Scientist: The target is a 4Fe-4S ferredoxin-type domain-containing protein from Chlorobiaceae: MPREEIPWFPVIKPELCNGCGDCKVLCKPGVFELGEPDPTGIHRPKLIVAHPMNCLVLCDRCVPICTSGAIVLPKKEDFEKYVEYLD

The starting nanobody, numbered sequentially along its chain, is: EVQLVESGGGLVQPGGSLRLSCAASGFTFENNDMSWVRQAPGKGLEWVATIGRILYSPDYVDSVKGRFTISRDNAKKSLYLQMNSLRAEDTAVYYCAKESPSNPDDYSRGQGTLVTVSS

In silico complex, binder last:
């Protein structure tokens, strides 16, 4: 099954993201990148999901590392049918 | 009390180099991400670079990539910015900033050090 047909990837709530970059450092597949400059100029850029299809299906390691709670993933139970293709 | 004191600014010709330093006190330096921001004359603030607290992975604004290097020394509670191949547009007051990984309101900035790039 093509990876592009599986809608498993994180979404960032930008109002909660502080730009710490922990998700980018953790995510070896390279899902996250720096976004646009902060409008006020004083803060580092927030993170964006630049490469959603690099996300490994059912991987959720980025959620607990994001201490501000900005990262949301779909429910794993909606994706259990894909487990057979991952093994 | 959080204190951030920048130094190392000065007048330099285009193509020259400067090394900025920031001495930090009043907080646990190693638990914070550290940044440089700058303000050119008559302009707003611009984020320049950040160095993370865990892996020390740097991030830079595109205009300085390949020319500037951010580094930190946790033992000396110090942040550095090595600036090479300086251009006139790099002229600004450079500020050292403390950025919390979990609270965006927990932000502190020093008084700045002036870098002037002029013939």
């Amino acid at each position: 099954m093509p990876r592009e047909e599986i809608p498993w990837f994180p979404v960032i709530k930008p109002e909660l993201c502080n730009g710490c970059g922990d998700c980018k450092v953790l995510c070896k597949p390279g899902v996250f990148e720096l976004g646009e400059p902060d409008p006020t100029g004083i803060h580092r850029p927030k993170l964006i999901v630049a490469h959603p299809m690099n996300c490994l299906v059912l991987c959720d390691r980025c959620v607990p590392i994001c201490t501000s709670g900005a990262i949301v993933l779909p429910k794993k139970e909606d994706f259990e049918k894909y487990v057979e293709y991952l093994d | 009390e959080v204190q951030l004191v920048e130094s190392g600014g000065g007048l330099v010709q285009p193509g020259g180099s400067l090394r900025l330093s920031c001495a930090a006190s009043g907080f646990t330096f190693e638990n914070n991400d550290m940044s440089w921001v700058r303000q050119a004359p008559g302009k707003g603030l611009e984020w320049v670079a950040t160095i993370g607290r865990i892996l020390y992975s740097p991030d830079y604004v595109d205009s300085v990539k390949g020319r500037f290097t951010i580094s930190r020394d946790n033992a000396k509670k110090s942040l550095y910015l090595q600036m090479n191949s300086l251009r006139a547009e790099d002229t600004a007051v450079y500020y050292c900033a403390k950025e919390s990984p979990s609270n965006p309101d927990d932000y502190s900035r020093g008084q700045g050090t002036l870098v002037t790039v002029s013939s």

Colleague: All the structures and binding effects we discuss are computed predictions, not laboratory measurements.

Scientist: What does D105H do in the binder's CDR3 loop?

Colleague: Predicted binding stays about the same. Neither aspartate nor histidine makes a lasting contact with the target here, and the starting design stays.

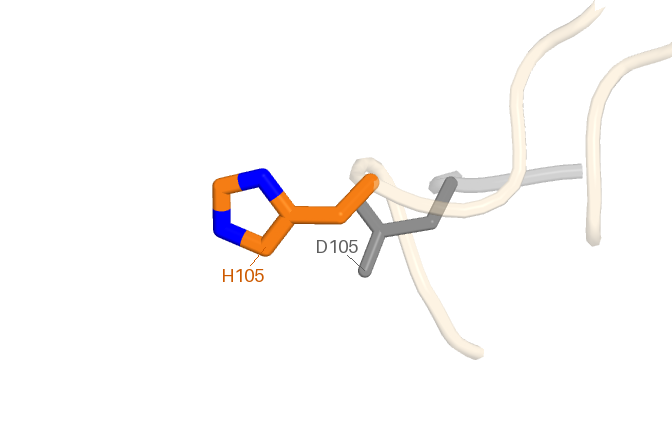
D105H, with the old side chain gray and the new orange; target residues, blue in close-ups, are too distant to appear here. Each close-up shows one of several predicted models, with close polar atoms joined by dashes; the description keeps to bonds found in a majority of the models.

Scientist: What about D33P in CDR1 with Y107E in CDR3?

Colleague: That mutant is predicted to bind worse. Binder D33 forms a salt bridge with target R44, while binder Y107 lies against target I42 and H43 and hydrogen-bonds to the I42 backbone. The mutant has no reliable pose, so either the lost charge pair or the lost aromatic packing could be responsible.

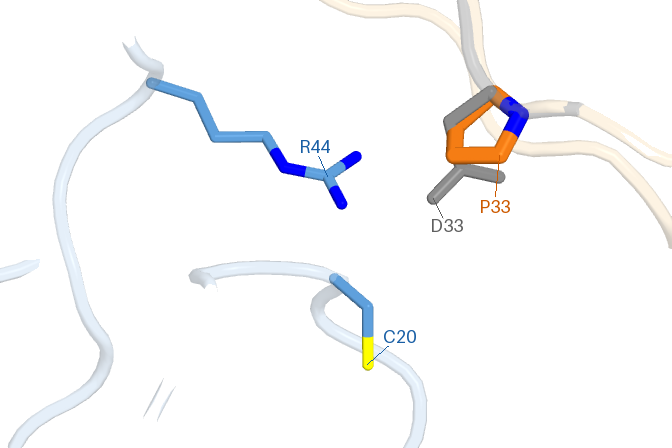
D33P overlaid on the earlier pose, with target C20 and R44.

Scientist: And R53K in CDR2 with E99S in CDR3?

Colleague: Predicted binding is worse. Binder R53 and E99 form salt bridges with target D22 and R44, respectively. Lysine keeps its position's charge while serine does not, but the mutant cannot be placed with confidence, and the effects cannot be separated.

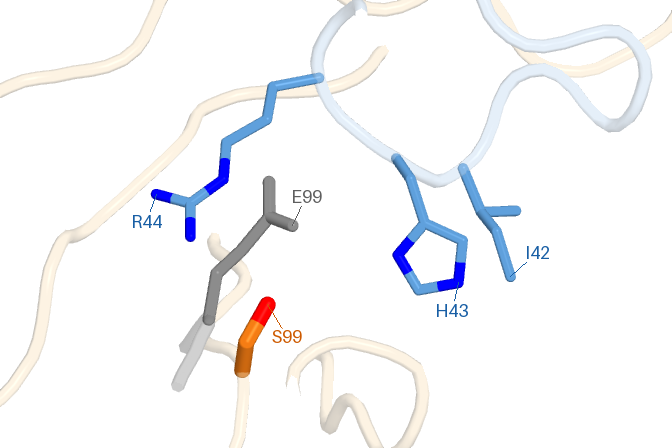
E99S overlaid on the earlier pose, with target I42, H43 and R44.

Scientist: How does S57A in CDR2 fare?

Colleague: It is predicted to bind better and becomes the best design so far. Serine only grazes target V25, whereas alanine settles against it, plausibly because a nonpolar side chain suits valine better than a hydroxyl does. Binder R53 also trades its salt bridge with target D22 for a hydrogen bond to target T67.

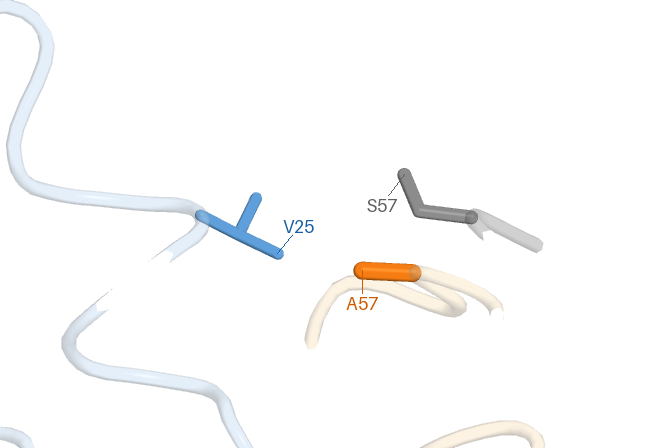
S57A beside target V25.

Scientist: From there, what do L55M and A57L do in the same loop?

Colleague: They worsen predicted binding. Binder L55 touches target V25 and L26, but methionine keeps only V25, and leucine at 57 finds no partner beyond the V25 that alanine already meets. Binder R53 switches back from target T67 to D22, and binder E99 loses a hydrogen bond to target H43. Both replacements are nonpolar, so shape may be the problem.

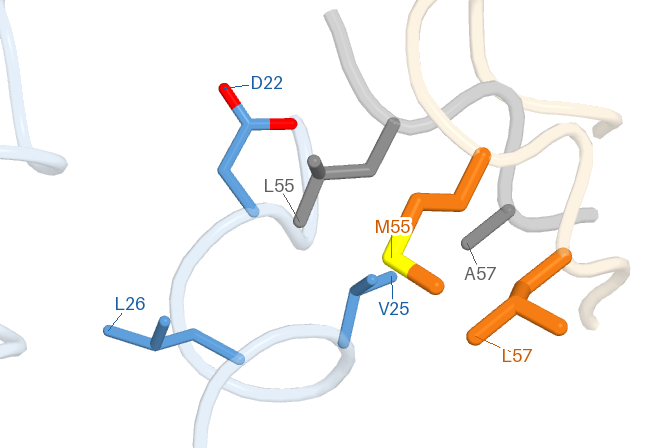
L55M and A57L with target D22, V25 and L26.

Scientist: What happens with S100M and Y107L in CDR3?

Colleague: The pair is predicted to bind worse. Binder S100 only brushes target N18 and R44, and binder Y107 rests on target I42 and H43. Added bulk at 100 or the missing ring at 107 might matter, but there is no dependable pose to tell us.

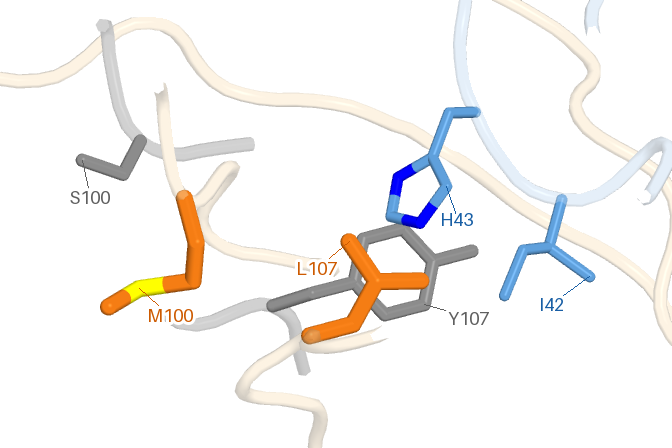
Y107L and S100M with target I42 and H43.

Scientist: What about T50R in CDR2?

Colleague: Binding is expected to be worse. Binder T50 sits against target R44, so arginine would plausibly bring crowding and a repelling positive charge. Its actual placement is uncertain.

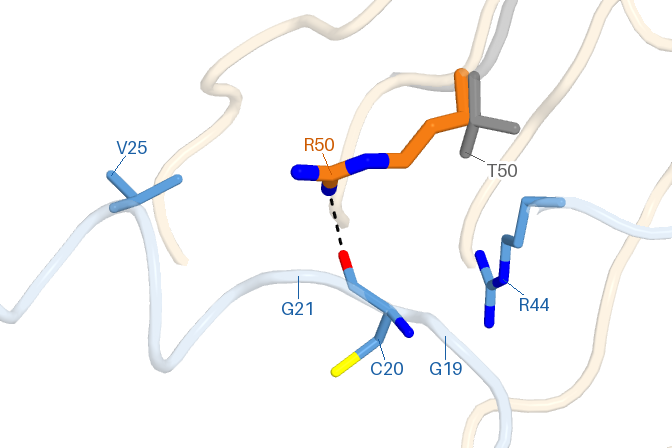
T50R with target C20, V25, R44 and nearby residues.

Scientist: And G52S, also in CDR2?

Colleague: This mutant is predicted to bind far better, and it is carried forward. Glycine has no steady contact, whereas serine touches target C20 and hydrogen-bonds to target D22. Binder L55 gains a backbone hydrogen bond to D22 too. A small polar side chain seems to fill unused space, and the gain comes even though binder E99 loses its salt bridge with target R44.

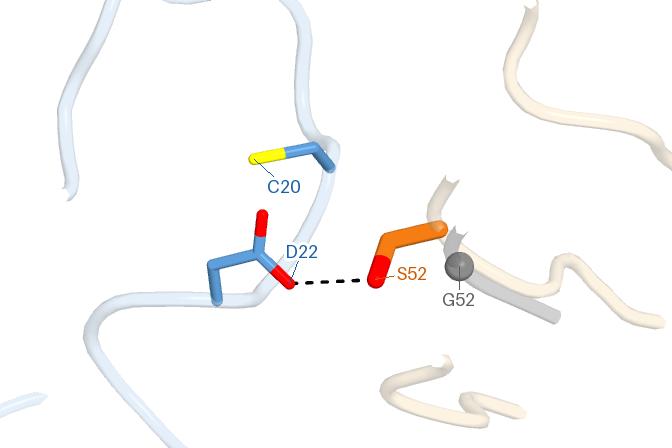
G52S with target C20 and D22.

Scientist: What does P101H do in CDR3?

Colleague: Predicted binding is essentially unchanged, so it is not kept. Both residues hydrogen-bond to target N18 through the backbone, which may explain the tolerance. Elsewhere, binder E99 loses its hydrogen bond to target H43, and binder Y107 its packing against target I42.

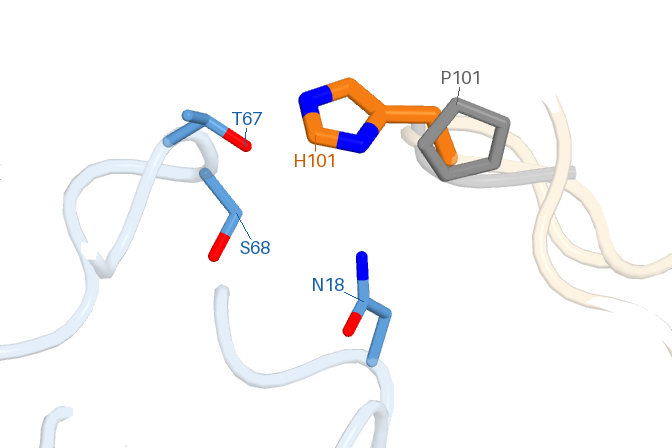
P101H with target N18, T67 and S68.

Scientist: How about P104T together with D105H in that loop?

Colleague: The pair is predicted to bind better, giving a new best design so far. Binder P104 skims target H43, but neither new residue has a steady target contact. Binder E99 regains its salt bridge with target R44 and loses its hydrogen bond to H43, so the effect may be indirect, through loop shape. D105H alone was neutral, but in an earlier design, so we cannot credit P104T alone.

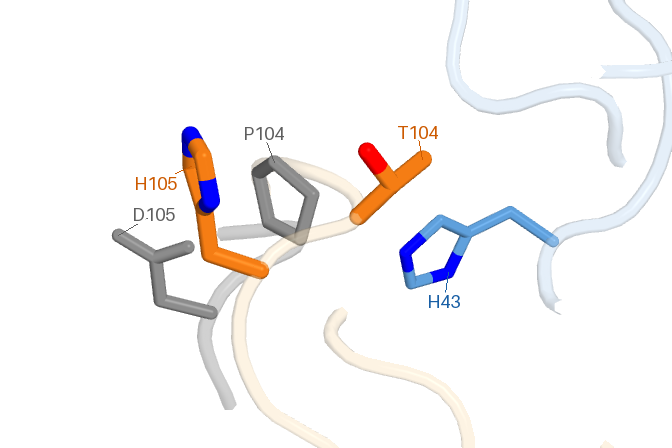
D105H and P104T with target H43.

Scientist: What comes of E99T in CDR3?

Colleague: It is predicted to bind far worse. Glutamate lies along target R44 and pairs with its charge. Threonine, shorter and neutral, makes no lasting target contact, which likely explains the drop.

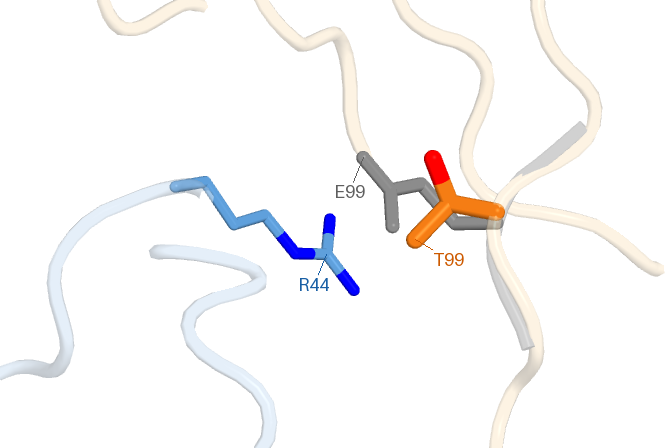
E99T with target R44.

Scientist: Suppose we combine Y56P and D59R in CDR2 with E99K and S100K in CDR3?

Colleague: Predicted binding is far worse. Binder Y56 and S100 only graze target D22 and R44, respectively. Binder D59, however, forms a salt bridge with target K24 and touches L34, and binder E99 pairs with target R44. Reversing both charges could turn attraction into repulsion, though with four mutations and no trustworthy pose, none can be singled out.

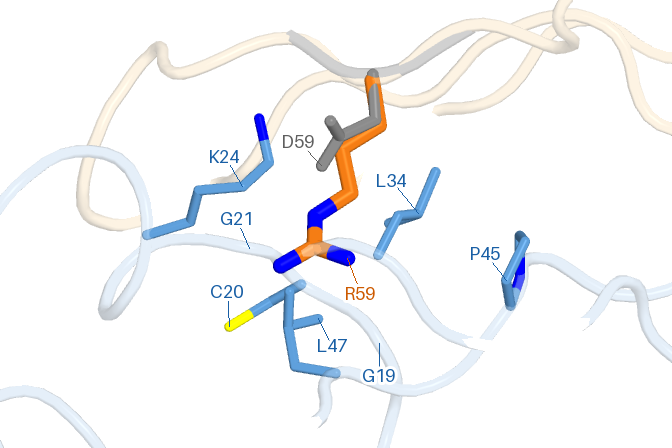
D59R overlaid on the earlier pose, with target residues including K24, L34 and P45.

Scientist: And D33R by itself, in CDR1?

Colleague: That mutant is expected to bind far worse. Its pose is unresolved, but replacing an acidic partner of target R44 with another arginine removes a salt bridge and probably sets like charges together.

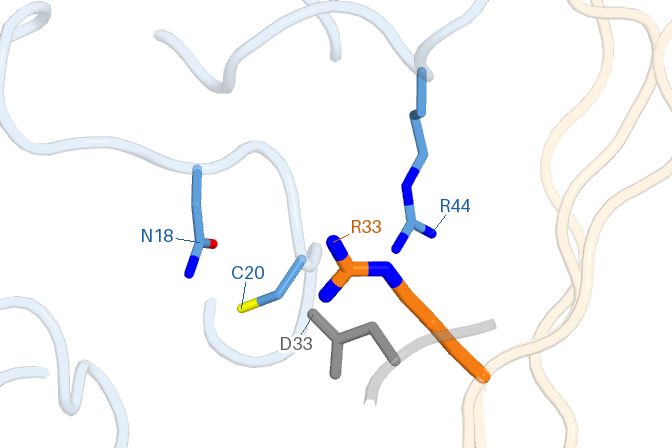
D33R with target N18, C20 and R44.

Scientist: How does E99F fare in CDR3?

Colleague: It makes predicted binding far worse. Phenylalanine rests on target H43 instead of pairing with R44. Binder W47 gains contact with target I42, while binder P101 loses its backbone hydrogen bond to target N18. The new packing apparently cannot replace what glutamate offers.

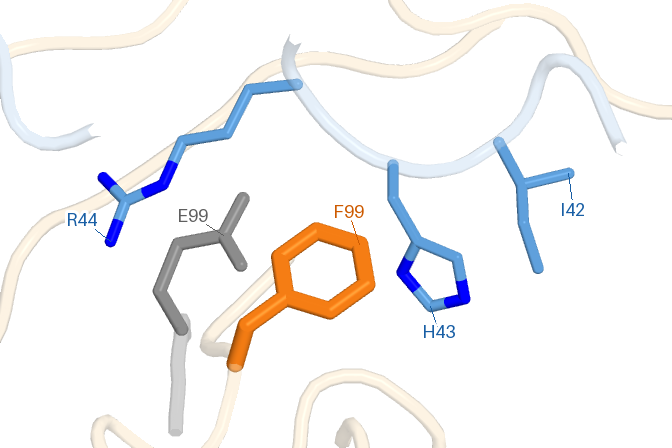
E99F with target I42, H43 and R44.

Scientist: What about D33Y in CDR1?

Colleague: The prediction is far worse binding. Tyrosine touches target N18 and C20 and hydrogen-bonds to the N18 backbone, but the salt bridge with target R44 is gone. Binder E99 gains a hydrogen bond to target H43, while binder S52 loses its contact with target C20, and binder L55 its hold on target D22. As with proline and arginine here, the missing acid is a likely cause.

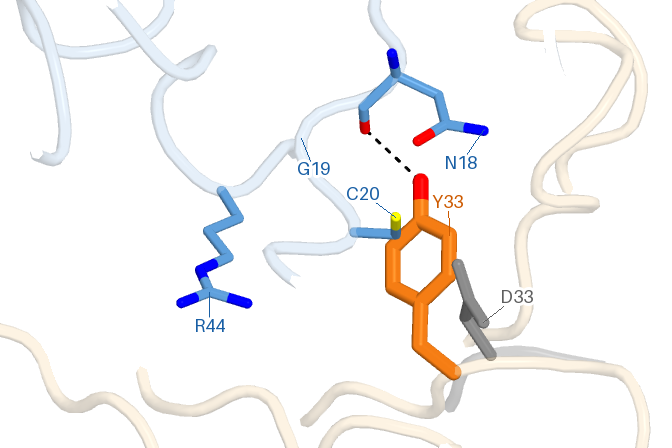
D33Y with target N18, G19, C20 and R44.

Scientist: What happens with E30D in CDR1, P58S in CDR2, and P101H and Y107F in CDR3?

Colleague: Together they are predicted to bind better, and all are kept. Binder position 30 still has no steady contact, 58 still brushes target K24, and 101 keeps its backbone hydrogen bond to target N18. Phenylalanine at 107 stays on target I42 but leaves H43. These contacts do not explain the gain.

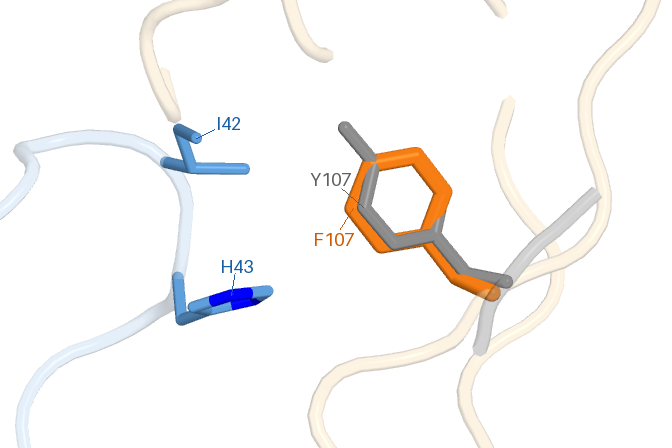
Y107F with target I42 and H43.

Scientist: And Y56V in CDR2 with S102K in CDR3?

Colleague: Predicted binding is about level, so neither is kept. Binder position 56 grazes target D22 either way, and lysine at 102 adds faint contacts with target E15 and L16 to the one with N18. Binder S100 gains a backbone hydrogen bond to target R44, and binder T104 meets N18 and R44. Binder N103 loses its contacts with target E15 and L16, perhaps offsetting those gains.

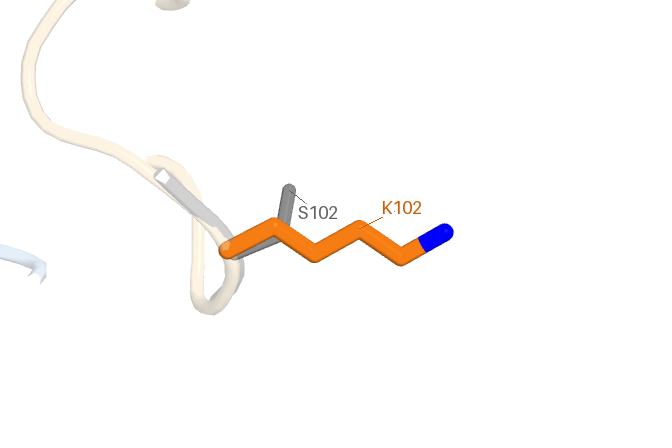
S102K, with no target residue near enough to be drawn.

Scientist: Which design is best overall?

Colleague: The one carrying E30D, G52S, S57A, P58S, P101H, P104T, D105H and Y107F. It has a confidently modelled interface and is predicted to bind far better than the start: EVQLVESGGGLVQPGGSLRLSCAASGFTFDNNDMSWVRQAPGKGLEWVATISRILYASDYVDSVKGRFTISRDNAKKSLYLQMNSLRAEDTAVYYCAKESHSNTHDFSRGQGTLVTVSS

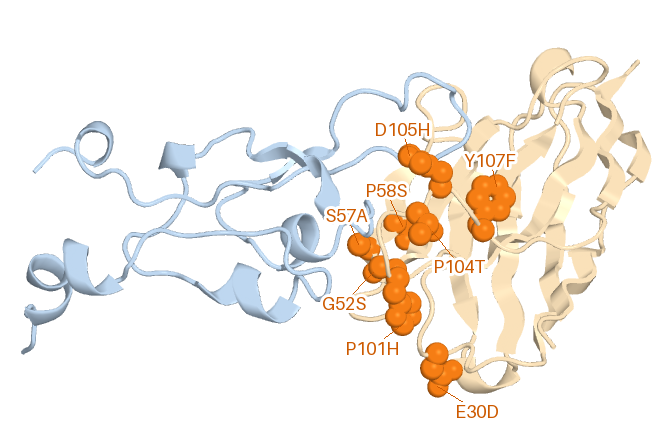
The final complex, with the target pale blue, the binder pale orange and side chains that differ from the start as orange spheres.

Scientist: So what does this target want from a binder?

Colleague: The predictions favor acidic side chains around target R44, supplied by binder D33 and E99, with compact T50 alongside. Binder D59 likewise pairs with target K24, though its contribution is never isolated.

In CDR2, they favor a small hydrogen-bonding serine at 52 for target C20 and D22, and alanine at 57 with leucine at 55 for the nonpolar patch around target V25 and L26. An aromatic residue at binder 107 appears to suit target I42, although it only ever changes alongside other positions.

In the binder's unchanged framework, L45 also meets target I42, and W47 lies against target H43, R44 and P45 while pairing backbones with G41. Binder H101, N103 and H105 add hydrogen bonds involving backbone atoms, to target N18, E15 and H43, respectively.

The predictions disfavor positive charges close to target R44, the combination of methionine and leucine at binder 55 and 57, and above all giving up the acids at binder 33 or 99, even for a ring that makes new contacts.